# Substitutions in a minibinder against a RelE/ParE family toxin

The target was a type II toxin-antitoxin system RelE/ParE family toxin from Candidatus Amesbacteria.

Target sequence: MWQTDFYTSTSGKSPVIEFIRDLQKIEKAKITNCIDLLTNHGPNLHEPHSKKLSGYKNLFELRTSGNSPIRLIYYQVGQKYIILHGFIKKTNKTPRKEIQTALNRIS

Starting binder sequence: QEEEEEEEEEAKEIMEEFKENAESFLNILIALFGNDGDDDKEEILAFFRNFAEKRYKELAKYIGEEEARRFAEELEREAEELLKSQ

All structures and effects on binding are a prediction model's presumably reasonable estimates, and none was measured.

## Helix 1 and its neighbours on helix 2

In round 1, S24R had no appreciable effect on predicted binding when introduced into the starting binder. Ser24, on binder helix 1, had no stable contact with the target, whereas the longer arginine reached target Gln3. That contact apparently added little, and the starting design remained the template, the best design so far.

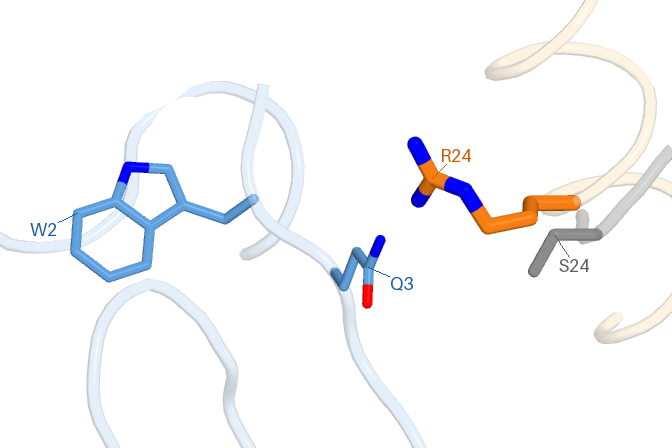
Close-up of S24R near target Trp2 and Gln3, with the old side chain in gray, the new one in orange and target residues in blue. Throughout, dashed lines are the polar contacts of just the one model drawn; a bond that most other predictions lack is treated as absent in the text.

In round 2, introducing N21Q+F25Y+K54R gave an improvement in predicted binding. On helix 1, position 21 moved from target Met1 to Asn40. Tyr25 kept the phenylalanine's contact with target Asp36, added Thr32 and hydrogen-bonded to Asn33, consistent with a polar ring suiting this polar patch. On helix 2, Arg54 only grazed target Asn33, giving up the lysine's salt bridge to Asp36. The contributions could not be separated, and all three substitutions entered the template.

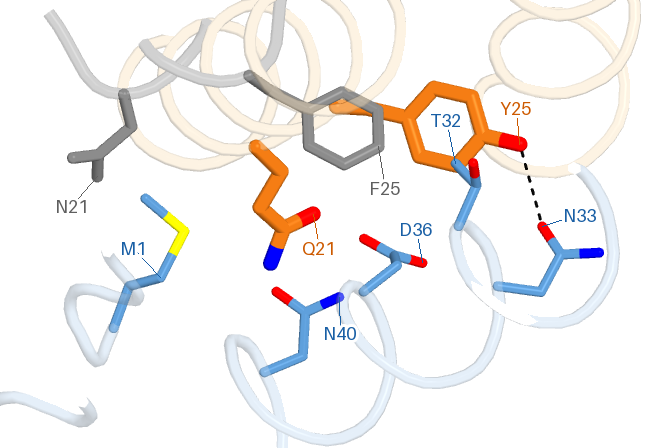
Close-up of F25Y and N21Q with target Met1, Thr32, Asn33, Asp36 and Asn40.

In round 3, the L32M+G34L+R55Q variant showed much poorer predicted binding. Met32 retained the leucine's contacts with target Phe6, Ile20 and Thr32 but lost Ile31, and Leu34, in the loop after helix 1, found no lasting partner. On helix 2, neutral Gln55 could not replace the arginine's salt bridge to target Asp36. The binder shifted, and although its Arg54 took up a bridge to Asp36, the variant was discarded.

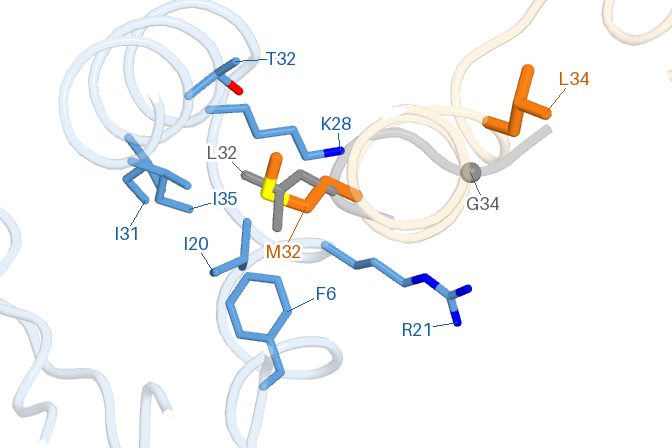
Close-up of L32M and G34L with target Phe6, Ile20, Arg21, Lys28, Ile31, Thr32 and Ile35.

In round 4, K19R left the modelled complex about as strong as before. Neither side chain engaged the target from this helix 1 position, and both are positively charged. The template kept Lys19.

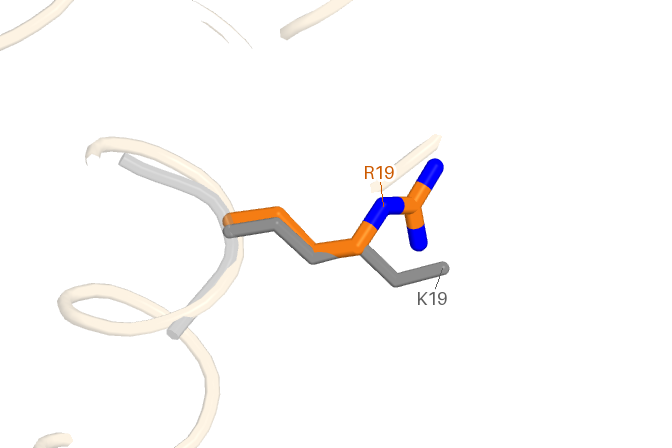
Close-up of K19R, with no target residue near enough to be drawn.

## The end of helix 1 and the target around Thr32

In round 5, A31L+L32M+F33M severely impaired predicted binding. Leu31 preserved the alanine's backbone hydrogen bond to target Arg21, and Met32 traded target Ile31 for Ile35. Where Phe33 had rested against target Lys28, methionine made only glancing contact. Flexible methionines may have fitted less snugly than the side chains they replaced, but no substitution was tested alone, and none was kept.

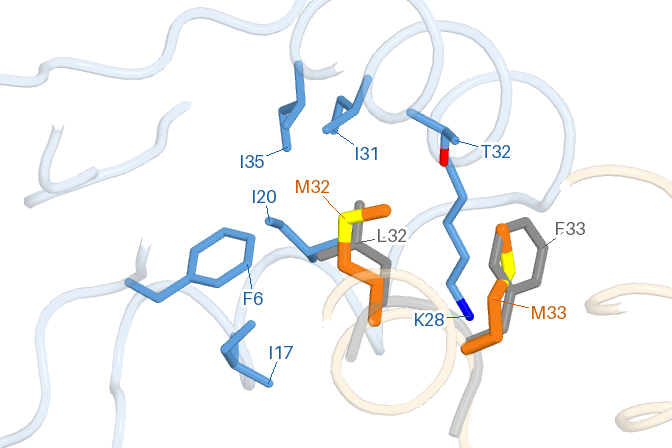
Close-up of L32M and F33M with target Phe6, Ile17, Ile20, Lys28, Ile31, Thr32 and Ile35.

In round 6, introducing Y25K+A31M+F33Q brought a steep decline in predicted binding. The model could not place the binder reliably, so the new contacts were unknown. The set removed the rings that had covered target Thr32 and Asp36 (binder Tyr25) and target Lys28 (binder Phe33), a plausible cause. The template was unchanged.

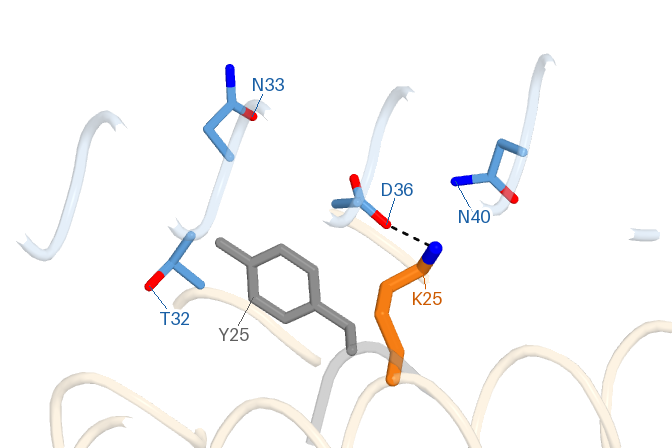
Close-up of Y25K with target Thr32, Asn33, Asp36 and Asn40.

In round 7, the L29I variant showed far poorer predicted binding. Leu29 had sat against target Thr32, which isoleucine only brushed. Binder Ile28 also left Thr32, and binder Tyr25 lost its hydrogen bond to target Asn33. The two side chains are isomers, so shape probably mattered: isoleucine branches nearer the backbone and suits helices less well. Leu29 was retained.

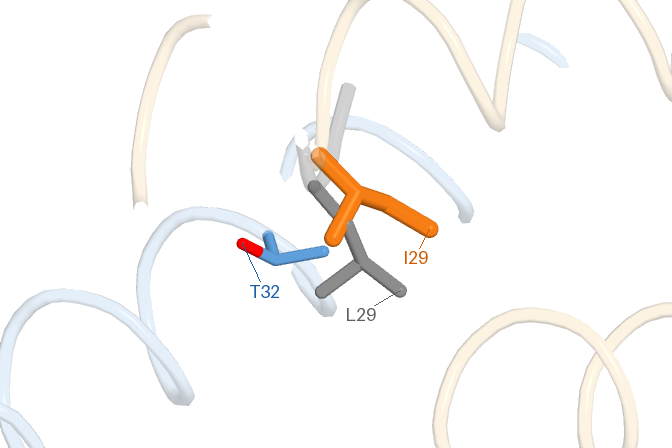
Close-up of L29I with target Thr32.

## The flanks near target Lys25 and Arg21

In round 8, E43M greatly weakened the modelled complex. Glu43, on helix 2, had lain against target Lys25 and formed a salt bridge with it, whereas uncharged methionine held no contact. The binder moved, and its Tyr25 lost target Thr32 and Asn33. The charge pair may have helped position this template, which kept Glu43.

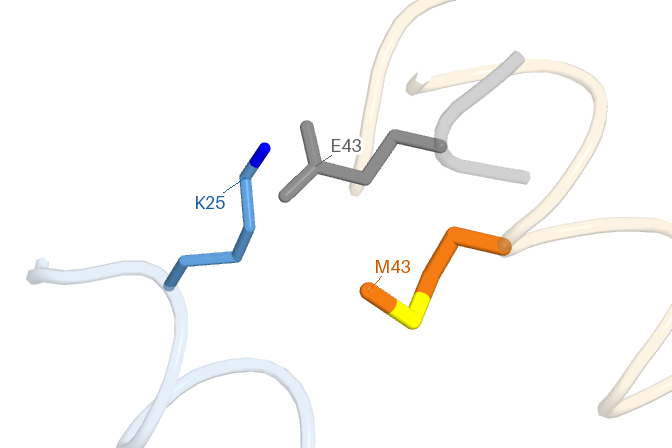
Close-up of E43M with target Lys25.

In round 9, A31G sharply impaired predicted binding. The backbone hydrogen bond to target Arg21 survived, but the binder shifted and its Leu32 lost target Ile31. Glycine's flexibility may have loosened the end of helix 1, and the substitution was rejected.

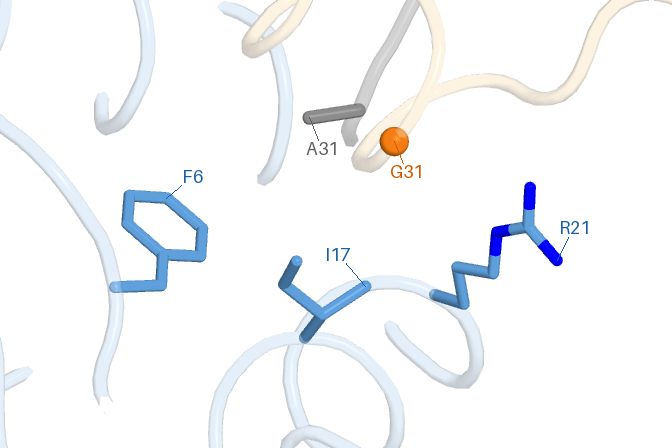
Close-up of A31G with target Phe6, Ile17 and Arg21.

## The hydrophobic patch and the adjoining helix face

In round 10, introducing A31M+L32I+F47Q yielded an improvement in predicted binding. Met31 kept the backbone bond to target Arg21 and extended to Phe6, adding nonpolar contact that alanine had not made. Ile32 held target Ile20 and Thr32 while exchanging Phe6 and Ile31 for Lys28. On helix 2, Gln47 lay against target Ala29, as phenylalanine had.

Binder Tyr25 switched its hydrogen bond from target Asn33 to the Thr32 backbone, and binder Glu43 drew away from target Lys25, so neither earlier contact appeared indispensable. All three substitutions joined the template, with no individual credit assignable. A31M had also been in round 6, showing how much the accompanying changes mattered.

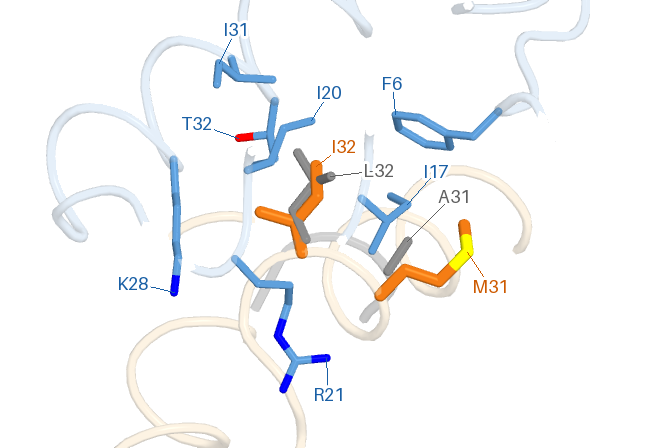
Close-up of L32I and A31M with target Phe6, Ile17, Ile20, Arg21, Lys28, Ile31 and Thr32.

In round 11, the L29R variant showed much poorer predicted binding. Arginine kept the leucine's contact with target Thr32, hydrogen-bonded to it and formed a salt bridge with Asp36. However, binder Tyr25 lost its hold on Thr32, and binder Gln47 left target Ala29. As in round 7, departing from leucine seemed to disrupt the neighbouring fit, and Leu29 stayed.

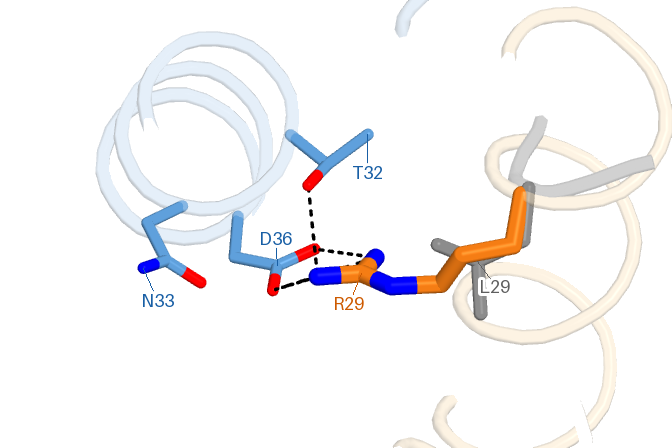
Close-up of L29R with target Thr32, Asn33 and Asp36.

In round 12, E17M+F33E+R55L weakened the modelled complex drastically, and no dependable binding arrangement emerged. In the template, Glu17 had touched target Met1, Phe33 had covered Lys28 and Ala29, and Arg55 had paired with Asp36. Loss of the ring or of the arginine's charge could have been responsible. The set was dropped.

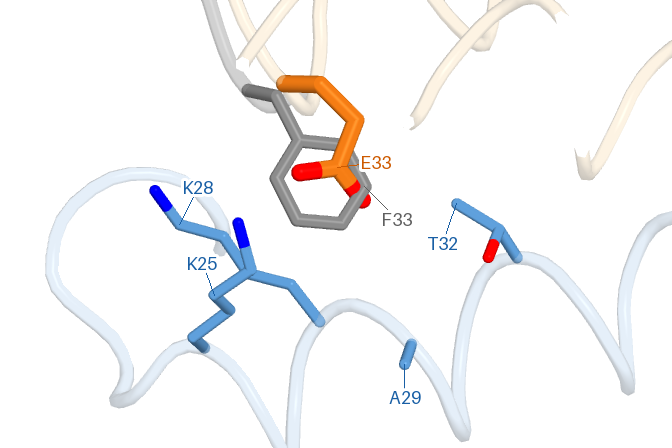
Close-up of F33E with target Lys25, Lys28, Ala29 and Thr32.

In round 13, E20V+I32M+D39G strongly impaired predicted binding. Glu20 on helix 1 and Asp39 on helix 2 had only skimmed target Met1 and Lys25, respectively, and their replacements held no contact. Met32 added target Phe6 and Ile31 to the isoleucine's partners, so these contacts did not explain the decline. Valine and glycine may have destabilized the binder's helices, although Met32 had also featured in rounds 3 and 5. The template stood.

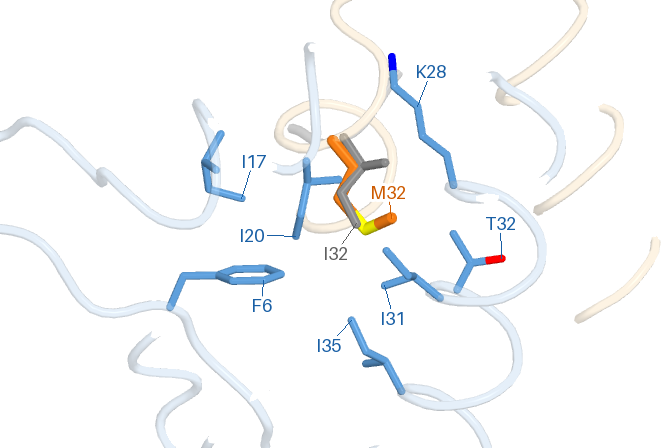
Close-up of I32M with target Phe6, Ile17, Ile20, Lys28, Ile31, Thr32 and Ile35.

## Helix 2, from target Lys25 to Asp36

In round 14, introducing E43D+R54K+R55A produced a decline in predicted binding. Asp43 formed a salt bridge with target Lys25, which the glutamate had only grazed in this template. Lys54 and Ala55, however, disengaged, forfeiting the arginines' bridges to target Asp36 and their contacts with Asn33 and Asn40. Those losses probably outweighed the gain, and the set was not adopted.

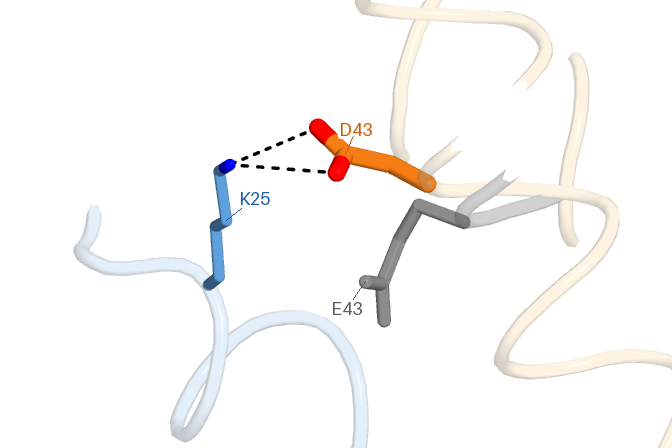
Close-up of E43D with target Lys25.

In round 15, the F33H+E43F+F51A variant showed poorer predicted binding. His33 retained the phenylalanine's contacts with target Lys28 and Ala29. Phe43 settled against target Lys25 and Ala29, while binder Gln47 lost Ala29. Ala51 was too short to cover target Asp36 as Phe51 had, one possible cause among the three changes. None was carried forward.

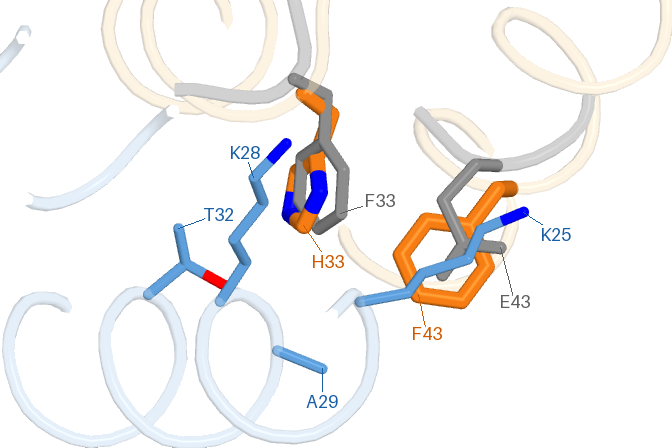
Close-up of F33H and E43F with target Lys25, Lys28, Ala29 and Thr32.

## Helix 1 and the target's N-terminus

In round 16, F18I strengthened the modelled complex. Phe18 had no stable target contact, and isoleucine only brushed target Met1. Binder Gln21 left Met1, hydrogen-bonded to the target Trp2 backbone and contacted Thr39, while binder Met31 moved from target Phe6 to Ile17. The benefit was therefore probably indirect, with the smaller side chain letting helix 1 settle differently. Ile18 entered the template.

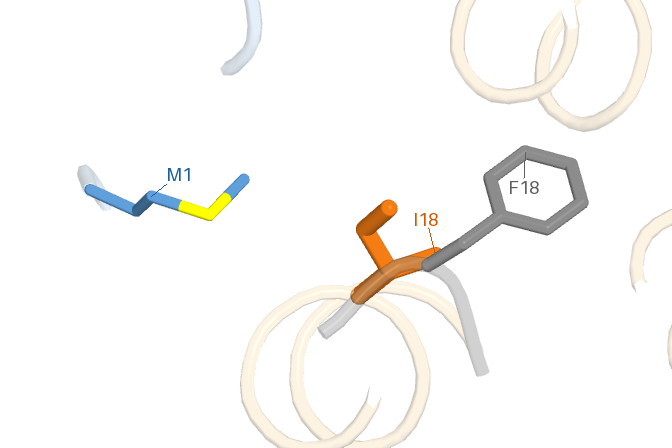
Close-up of F18I with target Met1.

In round 17, E4T+S24R+E78D had essentially no effect on predicted binding. Positions 4 (helix 1) and 78 (helix 3) made no stable target contact before or after. Serine had grazed target Gln3 and Thr4, whereas Arg24 lay against Gln3 and formed a salt bridge with Asp5. As in round 1, these added contacts brought no evident gain, and the template was retained.

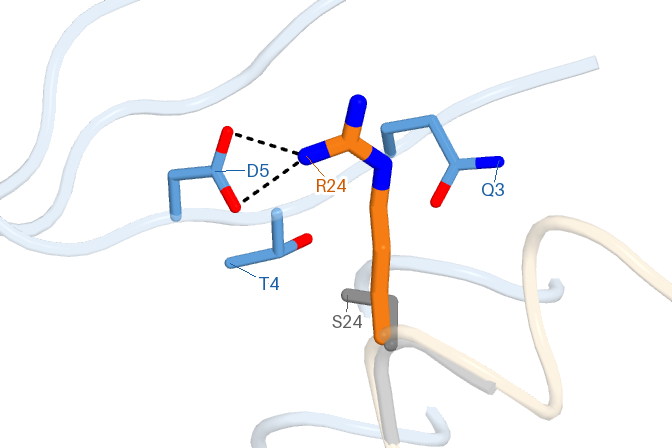
Close-up of S24R with target Gln3, Thr4 and Asp5.

## The overall interface

The best design was the round 16 template, carrying F18I+N21Q+F25Y+A31M+L32I+F47Q+K54R. Its interface was modelled with confidence, and its predicted binding was far better than that of the starting design.

Final binder sequence: QEEEEEEEEEAKEIMEEIKEQAESYLNILIMIFGNDGDDDKEEILAQFRNFAERRYKELAKYIGEEEARRFAEELEREAEELLKSQ

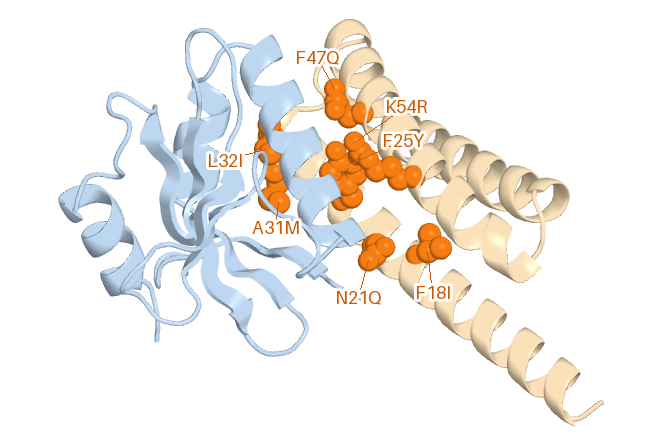
The final complex, with the target in pale blue, the binder in pale orange and side chains that differ from the start as orange spheres.

The predictions favored nonpolar side chains along the end of binder helix 1: Ile28 against target Phe6, Leu29 against Thr32, Met31 against Ile17, Ile32 against Ile17, Ile20, Lys28 and Thr32, and Phe33 across Lys28, Ala29 and Thr32. Around target Asp36, they favored the binder's Tyr25 and Phe51 rings together with the positively charged Arg54 and Arg55. Binder Gln21 and Gln47 supplied hydrogen bonds to the target Trp2 backbone and Thr32, respectively, and acidic Glu43 faced target Lys25. At binder position 18, isoleucine was preferred to phenylalanine.

The clearest things to avoid, each tested alone, were isoleucine or arginine at binder position 29, glycine at 31 and methionine at 43. Methionine at 32 and replacement of Phe33 or Arg55 always accompanied poorer predicted binding, but only in combinations. New salt bridges did not reliably help, and the predictions favored preserving the close fit around target Thr32 and Asp36 over adding contacts at the edge.